Mutations in a nanobody against Protein S100-A10

Target, Protein S100-A10: MPSQLEHAMETLMFTFHKYAGDKEHLAKEDLRALMDKEFPGFLENQRDPNALDRILRDVEQSRDGRVGFQGFFSLVAGLTIACN
Starting nanobody, the first template: QVQLQESGGGLVQAGGSLRLSCAASGRTDSIDQMAWFRQTPGKEREFVAAINKRGDRTLYADSVKGRLTISRGNAKNTVSLQMNVLKPDDTAVYYCAAIVLRGLELRYYWGQGTQVTVSS

Predicted starting complex, target first:
Amino acid sequence: MPSQLEHAMETLMFTFHKYAGDKEHLAKEDLRALMDKEFPGFLENQRDPNALDRILRDVEQSRDGRVGFQGFFSLVAGLTIACN
Amino acid sequence: QVQLQESGGGLVQAGGSLRLSCAASGRTDSIDQMAWFRQTPGKEREFVAAINKRGDRTLYADSVKGRLTISRGNAKNTVSLQMNVLKPDDTAVYYCAAIVLRGLELRYYWGQGTQVTVSS
Repeated sequence: MPSQLEHAMETLMFTFHKYAGDKEHLAKEDLRALMDKEFPGFLENQRDPNALDRILRDVEQSRDGRVGFQGFFSLVAGLTIACN
Repeated sequence: QVQLQESGGGLVQAGGSLRLSCAASGRTDSIDQMAWFRQTPGKEREFVAAINKRGDRTLYADSVKGRLTISRGNAKNTVSLQMNVLKPDDTAVYYCAAIVLRGLELRYYWGQGTQVTVSS
């Protein structure tokens, strides 16, 4: 029987595929769609029109506007900390 | 290292059903998840459904919930996509994907695709 942590990892992988598509990474607009759907209200609550660009820069791995799974994992970790 | 072969595409009337299959070969013991994507004419390729290794957890795109079902097939390393109540908007090339997690890096392997055409 898989642990709740294993289920969470599976969910993160599922979510990544849903938004990354065949590009195998999240571009800015994929990240926007993910944030709006999975974390509704979060970007609006930042009161910063550049919030998405700031987040992208924090999680992109190679400064190329592409967020791989590792960057996505960092995003989730950062959001978890912010909500506490 | 992983090869995928889709089958089961074809022409079907609106409201009908179709079952797609995808068989994986090669280094299949490393596959963590499998998925279906589709590309409609004039649009970007989109996610349809994914399934975990054991076959007991799935995720669906909102646009297909309740109509399309991903499942593990009877044969090892096979996934199926049961497509019910088909609409003309479901017309697309359907691609199978196998996903391998190494550390925090995902690797994707893709099939050639199978055409599904839904006539009104």

All structures here are computed, and the effects on binding are model estimates that no experiment has tested. Residues are numbered sequentially along each chain.

The first variant carries L104W, in the CDR3 loop. Its predicted affinity is essentially unchanged, so the template stays as it is. The binder's Leu104 packs against the target's Gln70 and pairs with it backbone to backbone, and Trp104 does both as well. The larger ring adds no new contact of its own, which may be why so little changes.

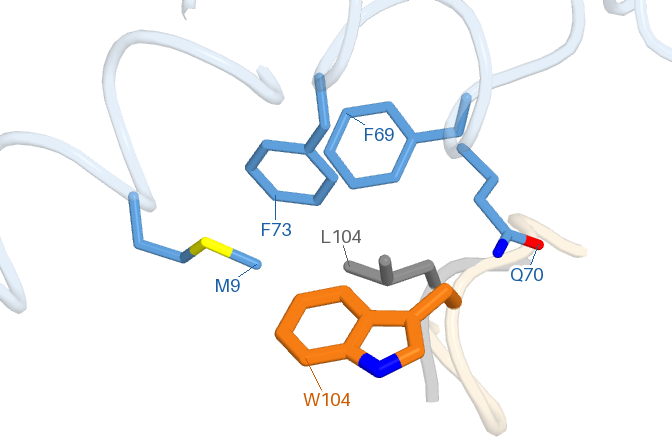
Close-up of L104W, with the old side chain in gray, the new one in orange and the target's residues, including Phe69, Gln70 and Phe73, in blue. Only one of the repeated predictions is pictured each time, with dashes for its possible hydrogen bonds; the text counts only contacts that most of the models share.

The next variant combines L106F and Y108R, both in CDR3. The modelled interaction gets much weaker, and the template is kept. In the template, the binder's Leu106 sits against the target's Met13, Phe16 and Phe69, while Tyr108 hydrogen-bonds to His17 and packs on His17 and Glu24. The model cannot place the variant with confidence, so there are no new contacts to read and neither mutation can be singled out.

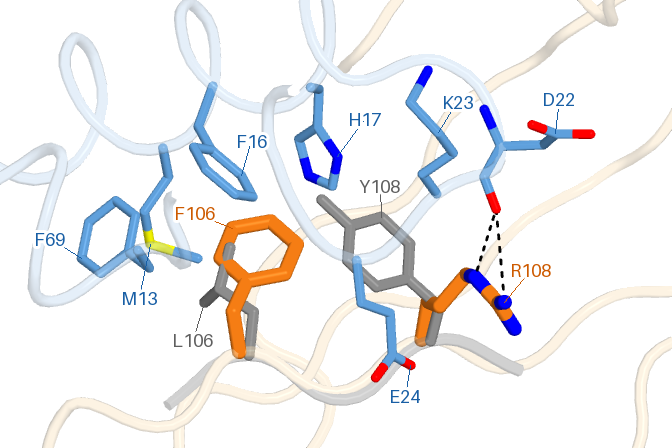
Close-up of L106F and Y108R beside target residues including Met13, Phe16, His17, Glu24 and Phe69.

In CDR2, I51Y and N52Y are made together. This variant is far less likely to bind, by the model, and is dropped. The binder's Ile51 has only slight contact with the target's Phe14, but Asn52 both hydrogen-bonds to and packs on Glu10. Two bulky rings may crowd this spot, though the prediction gives no dependable placement to confirm it.

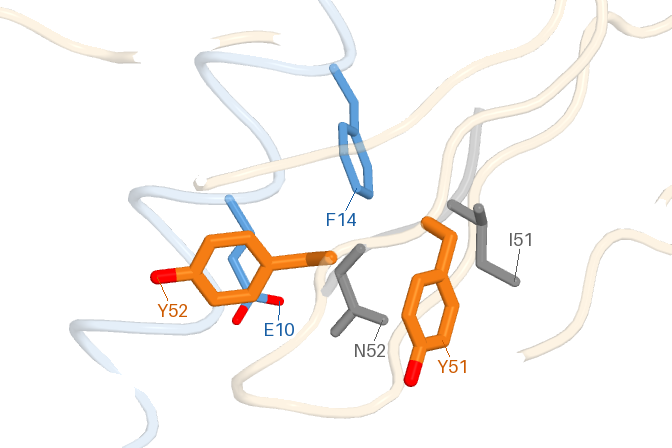
Close-up of I51Y and N52Y beside the target's Glu10 and Phe14.

Four mutations come next: A50Y and N52S in CDR2, with L101I and L106S in CDR3. Predicted affinity is much lower, and the template stands. The binder's Ala50 packs on the target's Phe14, Asn52 bonds to Glu10, Leu101 touches Met13 and Phe69, and Leu106 packs on Met13, Phe16 and Phe69. Small, polar serine is probably a poor match for the greasy surroundings of position 106, but the four changes cannot be separated.

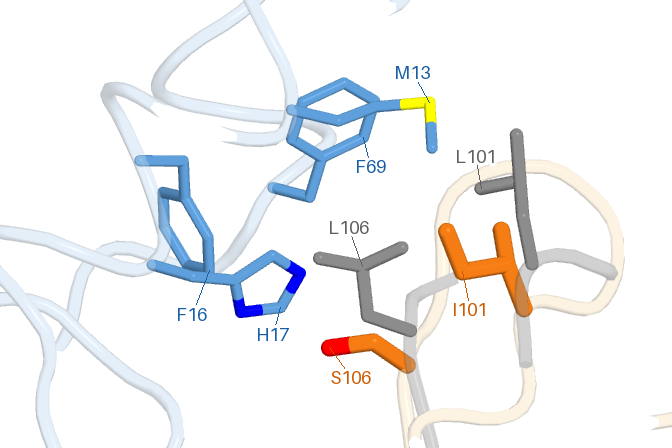
Close-up of L101I and L106S beside the target's Met13, Phe16, His17 and Phe69.

Q33M, in CDR1, is tested alone. The modelled interaction becomes much weaker, and Gln33 remains in the template. That glutamine hydrogen-bonds to the target's His17 and to the backbone of Glu10, and packs on Met13 and Phe14. Methionine's side chain can pack but is a poor hydrogen-bonding partner, a likely cost in this template.

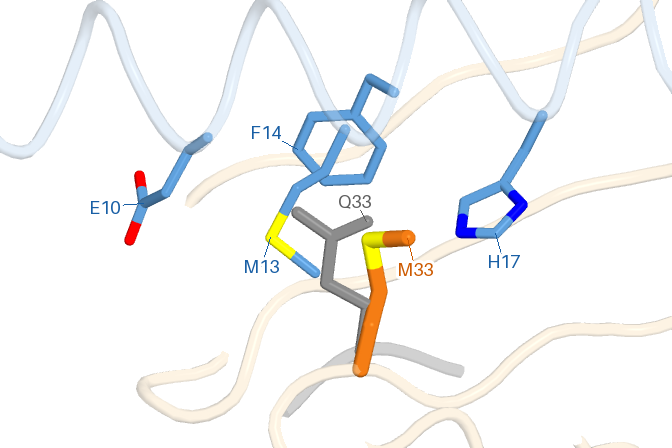
Close-up of Q33M beside the target's Glu10, Met13, Phe14 and His17.

R54I, in CDR2, is also a single mutation. Predicted affinity barely moves, so the template is unchanged. The binder's Arg54 packs on the target's Pro2, and Ile54 does the same. Elsewhere the binder's Glu44 gains a salt bridge with Lys23, while Arg57 loses its packing on Glu10. The kept proline contact may explain the even result.

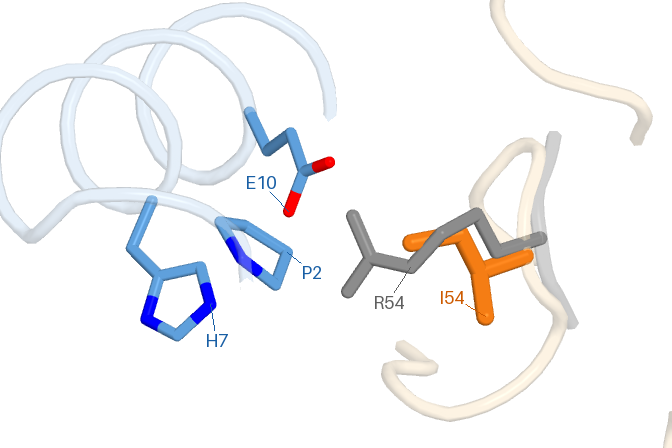
Close-up of R54I beside the target's Pro2, His7 and Glu10.

Y108V changes only CDR3 position 108. The variant is far less likely to bind, by the model, and Tyr108 stays. Tyrosine offers the target's His17 a hydrogen bond and a ring to pack on, and it also reaches Glu24. Valine is smaller and its side chain cannot hydrogen-bond, which is a plausible reason for the drop.

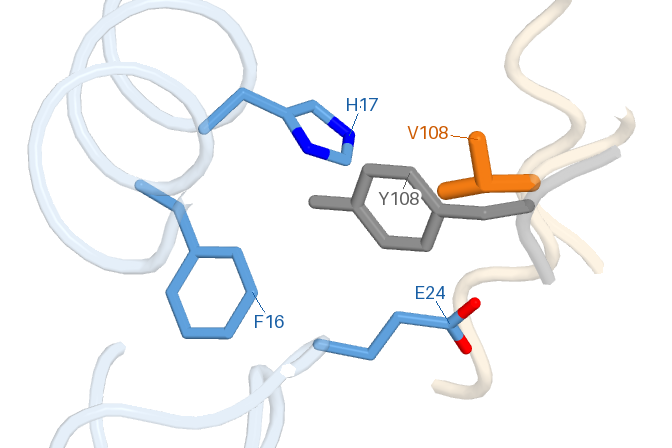
Close-up of Y108V beside the target's Phe16, His17 and Glu24.

Here N52S in CDR2 is paired with Y108L in CDR3. The modelled interaction is much weaker again, and neither mutation is carried forward. The binder's Asn52 contacts the target's Glu10, and Tyr108 contacts His17 and Glu24. Leucine, like valine, cannot replace tyrosine's side-chain hydrogen bond, but the part played by N52S remains unknown.

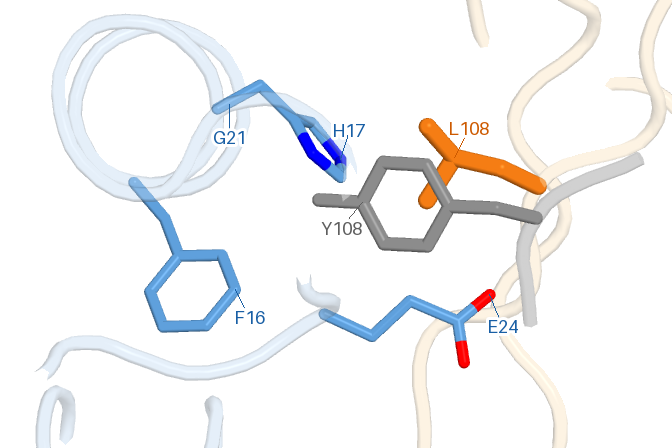
Close-up of Y108L beside the target's Phe16, His17, Gly21 and Glu24.

T58S and L59K are neighbouring mutations in CDR2. Predicted affinity stays level, and the template does not change. Residue 58 lies at the edge of the target's Phe14 in both versions. Leu59 packs on Phe14 and Lys18, whereas Lys59 keeps Phe14 but brings its positive charge near that of Lys18. Lysine's long carbon chain may preserve enough packing to offset the repulsion.

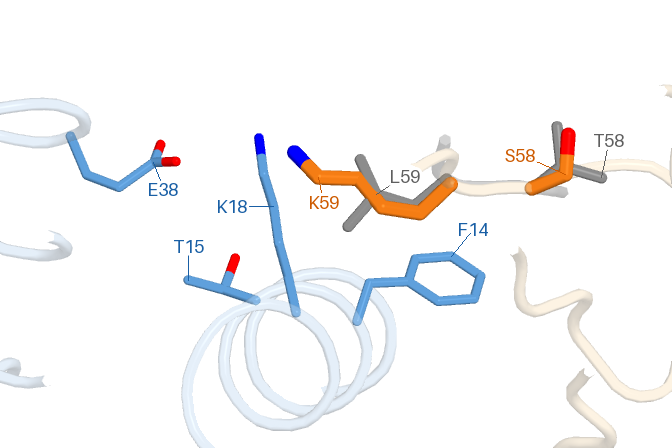
Close-up of T58S and L59K beside the target's Phe14, Thr15, Lys18 and Glu38.

This variant joins R57N in CDR2 with R102V, L104W and L106F in CDR3. The model predicts higher affinity, and all four mutations enter the template. The binder's Arg57 had a salt bridge with the target's Glu10; Asn57 gives that up but hydrogen-bonds to Glu10 and His7, including the latter's backbone. Trp104 now packs on Phe69, Gln70 and Phe73, and Phe106 on Met13, Phe16, His17 and Phe69. Position 102 has no steady target contact. There are losses too: Gln33 no longer bonds to the backbone of Glu10, and Leu101 leaves Met13 and Phe69. Broader aromatic packing may outweigh them, though the gain belongs to the group.

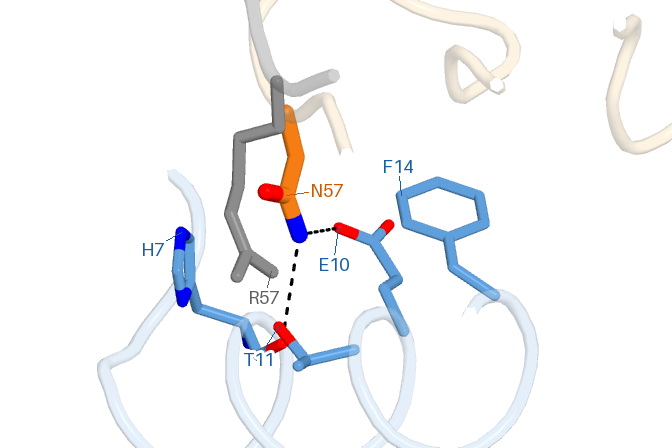
Close-up of R57N beside the target's His7, Glu10, Thr11 and Phe14.

On this new template, R54Y is made alone in CDR2. The modelled interaction gets stronger, and Tyr54 is carried forward. The binder's Arg54 packs on the target's Pro2 and forms a salt bridge with Glu10; Tyr54 keeps only the proline. Asp56 gains a hydrogen bond to His7, while Asn57 loses one. An aromatic ring often packs well on proline, which may compensate for the lost salt bridge.

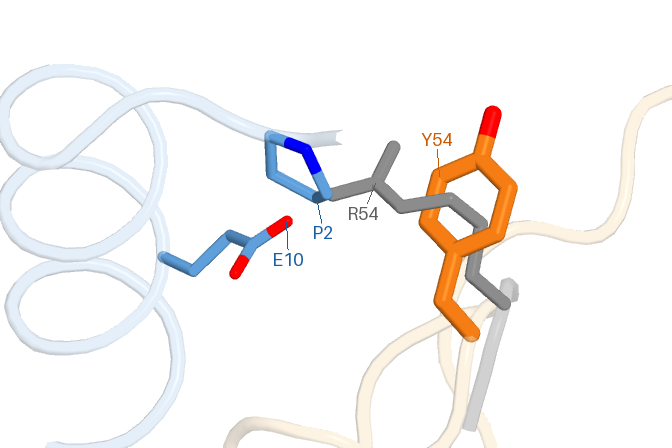
Close-up of R54Y beside the target's Pro2 and Glu10.

Y54R and W104L return two positions to their starting residues. Predicted affinity is lower, and the template keeps Tyr54 and Trp104. The binder's Arg54 regains its salt bridge with the target's Glu10, and Leu104 its backbone pairing with Gln70. Packing on Phe69 and Phe73 disappears, however, as do the Asp56 bond to His7 and the Asp62 salt bridge with Lys18. The smaller hydrophobic surface at 104 may contribute, but the two reversals are not separated.

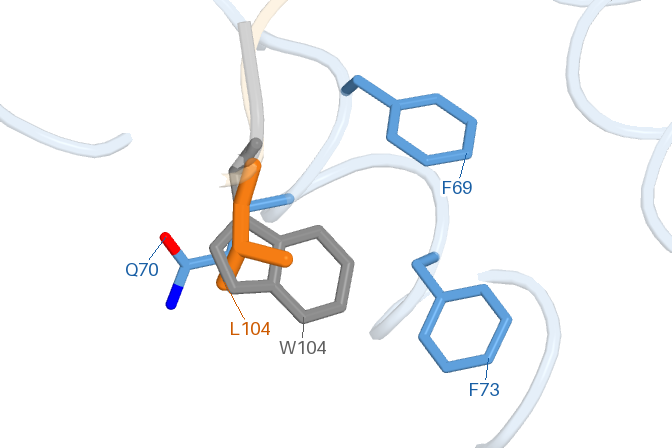
Close-up of W104L beside the target's Phe69, Gln70 and Phe73.

The following variant has N57M in CDR2 plus I99R, W104L and F106L in CDR3. It is far less likely to bind, by the model, and the template is retained. The binder's Asn57 hydrogen-bonds to the target's Glu10, Thr11 and the backbone of His7, Ile99 packs on His17, and Trp104 and Phe106 cover Phe69 and its neighbours. Methionine gives up asparagine's polar group, one possible cost among four changes.

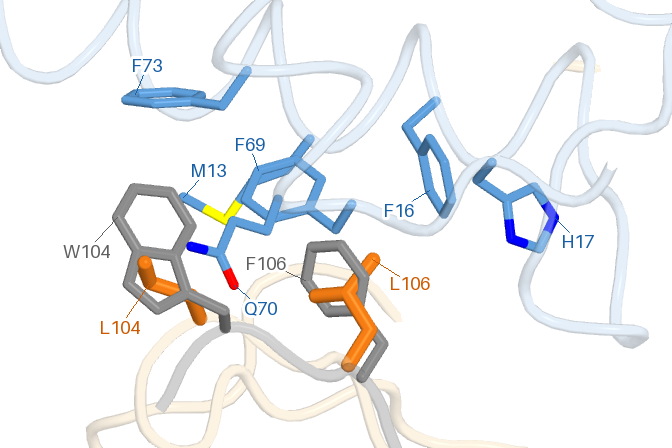
Close-up of W104L and F106L beside target residues including Met13, Phe16, Phe69, Gln70 and Phe73.

Y54F in CDR2 is combined with I99K, W104F and Y108R in CDR3. The modelled interaction drops sharply, and none of the four is kept. In the template, the binder's Tyr54 packs on the target's Pro2, Ile99 on His17, Trp104 on Phe69, Gln70 and Phe73, and Tyr108 on His17 and Glu24. Lysine would put a charge where isoleucine makes nonpolar contact, but without a trustworthy pose the cause stays open.

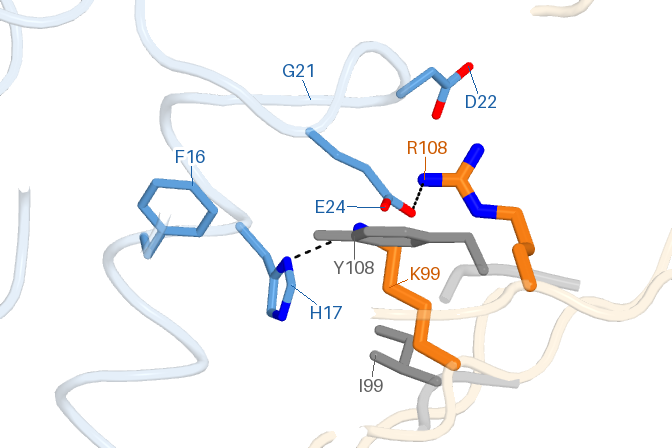
Close-up of I99K and Y108R beside target residues including Phe16, His17, Asp22 and Glu24.

D56Y in CDR2 and W104H in CDR3 are tried as a pair. By the model, binding is weaker, and the template holds. The binder's Tyr56 takes over the packing on the target's Pro2 from Tyr54, and the Asp56 bond to His7 is gone. His104 touches only Gln70, without the two phenylalanines that Trp104 covers. New Glu105 contacts with Gly68, Phe69 and Gln70 do not make up the difference. Histidine's smaller, more polar ring may suit this patch less well.

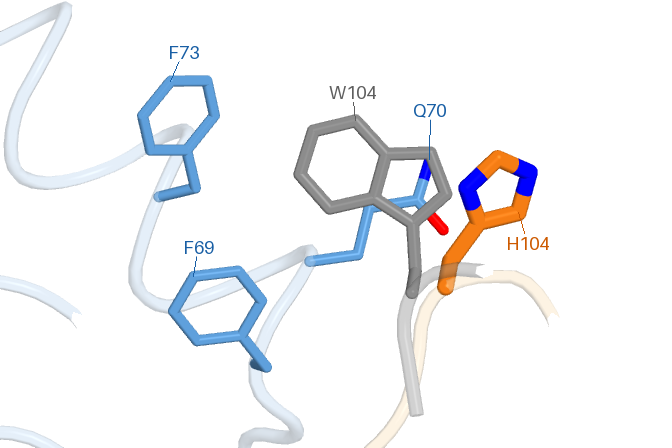
Close-up of W104H beside the target's Phe69, Gln70 and Phe73.

Next come N52F, Y54T and L59V in CDR2, with F106L in CDR3. Predicted affinity is much lower, and all four are discarded. They alter the binder's contacts with the target's Glu10 (Asn52), Pro2 (Tyr54), Phe14 and Lys18 (Leu59), and the Met13, Phe16, His17 and Phe69 cluster (Phe106). Phenylalanine's side chain cannot replace the hydrogen bond from Asn52, a possible factor that this grouping cannot isolate.

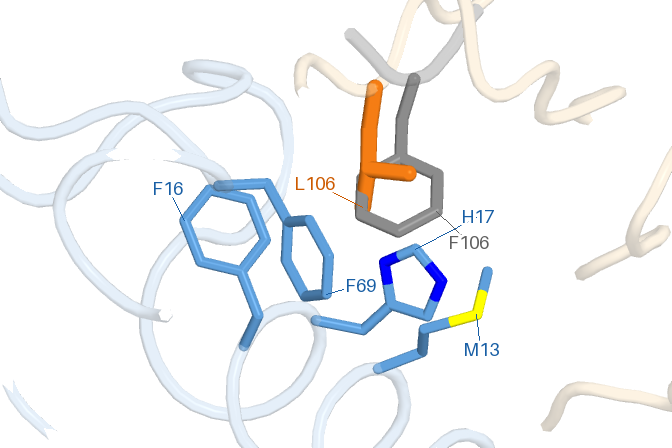
Close-up of F106L beside the target's Met13, Phe16, His17 and Phe69.

D56L, T58D and L59I in CDR2 are joined by I99L in CDR3. The variant is much less likely to bind, by the model, so the template stays. The binder's Asp56 hydrogen-bonds to the target's His7, Thr58 just reaches Phe14, Leu59 packs on Phe14 and Lys18, and Ile99 packs on His17. Leucine at 56 cannot make the side-chain bond to His7, but the other three changes may matter as much.

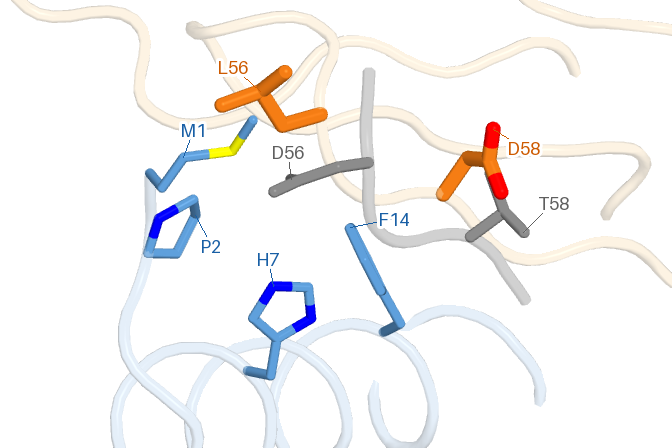
Close-up of D56L and T58D beside the target's Met1, Pro2, His7 and Phe14.

L59I in CDR2 and F106L in CDR3 form the next pair. The modelled interaction is much weaker, and both original residues stay. This time the contacts can be read. The binder's Ile59 keeps the target's Phe14 but loses Lys18; Leu106 keeps Phe16 and Phe69 but loses Met13 and His17. Asn57 also lets go of His7, and Trp104 of Phe69. New hydrogen bonds from Gln33, Glu105 and Trp110 do not compensate. Leucine's smaller, non-aromatic side chain may leave the cluster less well filled.

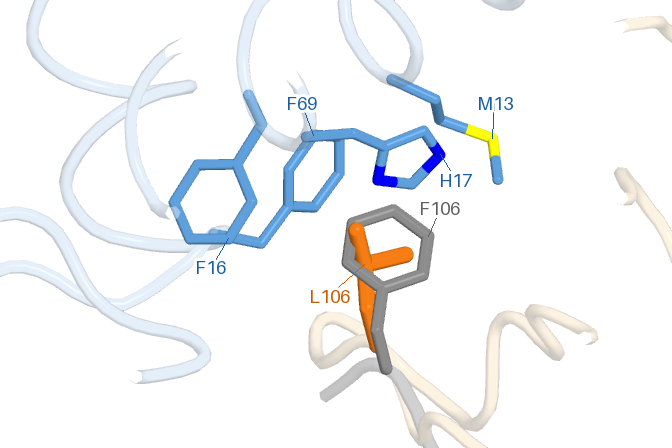
Close-up of F106L beside the target's Met13, Phe16, His17 and Phe69.

Finally, Q33M in CDR1 is combined with Y108R in CDR3. Predicted affinity is higher, and both mutations join the template. The binder's Met33 packs on the target's Phe14 and His17. Arg108 keeps a hydrogen bond to His17 and adds bonds to the backbone of Gly21, Asp22 and Lys23. Glu44 and Arg45 also gain contacts with Asp22, while Trp110 loses its own. Arginine's long, polar side chain may suit this loop's exposed backbone. Q33M alone did badly in the starting template, where Gln33 still bonded to the backbone of Glu10, so its effect appears to depend on context.

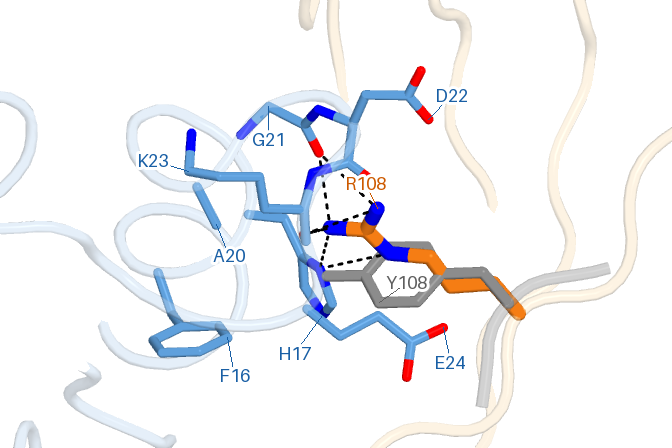
Close-up of Y108R beside target residues including His17, Gly21, Asp22, Lys23 and Glu24.

This last variant is the overall best. It carries Q33M, R54Y, R57N, R102V, L104W, L106F and Y108R, and its predicted affinity is far higher than that of the starting design.

Final design: QVQLQESGGGLVQAGGSLRLSCAASGRTDSIDMMAWFRQTPGKEREFVAAINKYGDNTLYADSVKGRLTISRGNAKNTVSLQMNVLKPDDTAVYYCAAIVLVGWEFRRYWGQGTQVTVSS

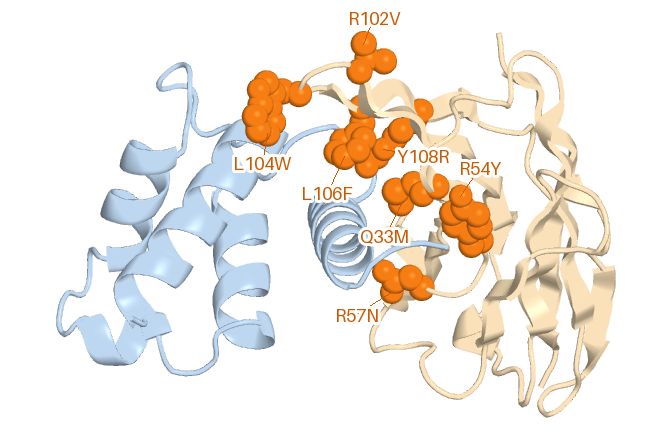
The whole final complex, with the target in pale blue, the binder in pale orange and the side chains that differ from the start shown as orange spheres.

What does this target want from a binder? The predictions favor broad aromatic side chains in CDR3 facing Met13, Phe16, Phe69 and Phe73. Trp104 does little alone at first, but it belongs to the improved group, and every variant that replaces it later does worse. Phe106 fits the same pattern, always alongside other changes, so its own share is unproven.

Position 108 needs a side chain that can hydrogen-bond to His17. Tyrosine serves in the starting design, and valine alone is strongly disfavored. Arginine can also reach the backbone of Gly21, Asp22 and Lys23, but it fails in two other combinations and succeeds only with Met33.

In CDR2, the predictions favor tyrosine at 54 against Pro2, with polar Asn52, Asp56 and Asn57 near His7 and Glu10. Every replacement of those three in the improved templates, and of Asn52 in the starting one, belongs to a weaker variant, though always in company. Leu59 is less clear: lysine is tolerated beside T58S, while valine and isoleucine appear only in failing groups. Ile99, against His17, is best left alone, since arginine, lysine and leucine all occur in variants that do much worse. Asp62, which pairs with Lys18 and Lys37, was never varied, so its importance is only suggested by its contacts.

The things to avoid are small or polar side chains facing the phenylalanines, and residues at 108 that cannot hydrogen-bond. It is also wise not to judge a mutation from one background, because Q33M and Y108R each fare differently as their surroundings change.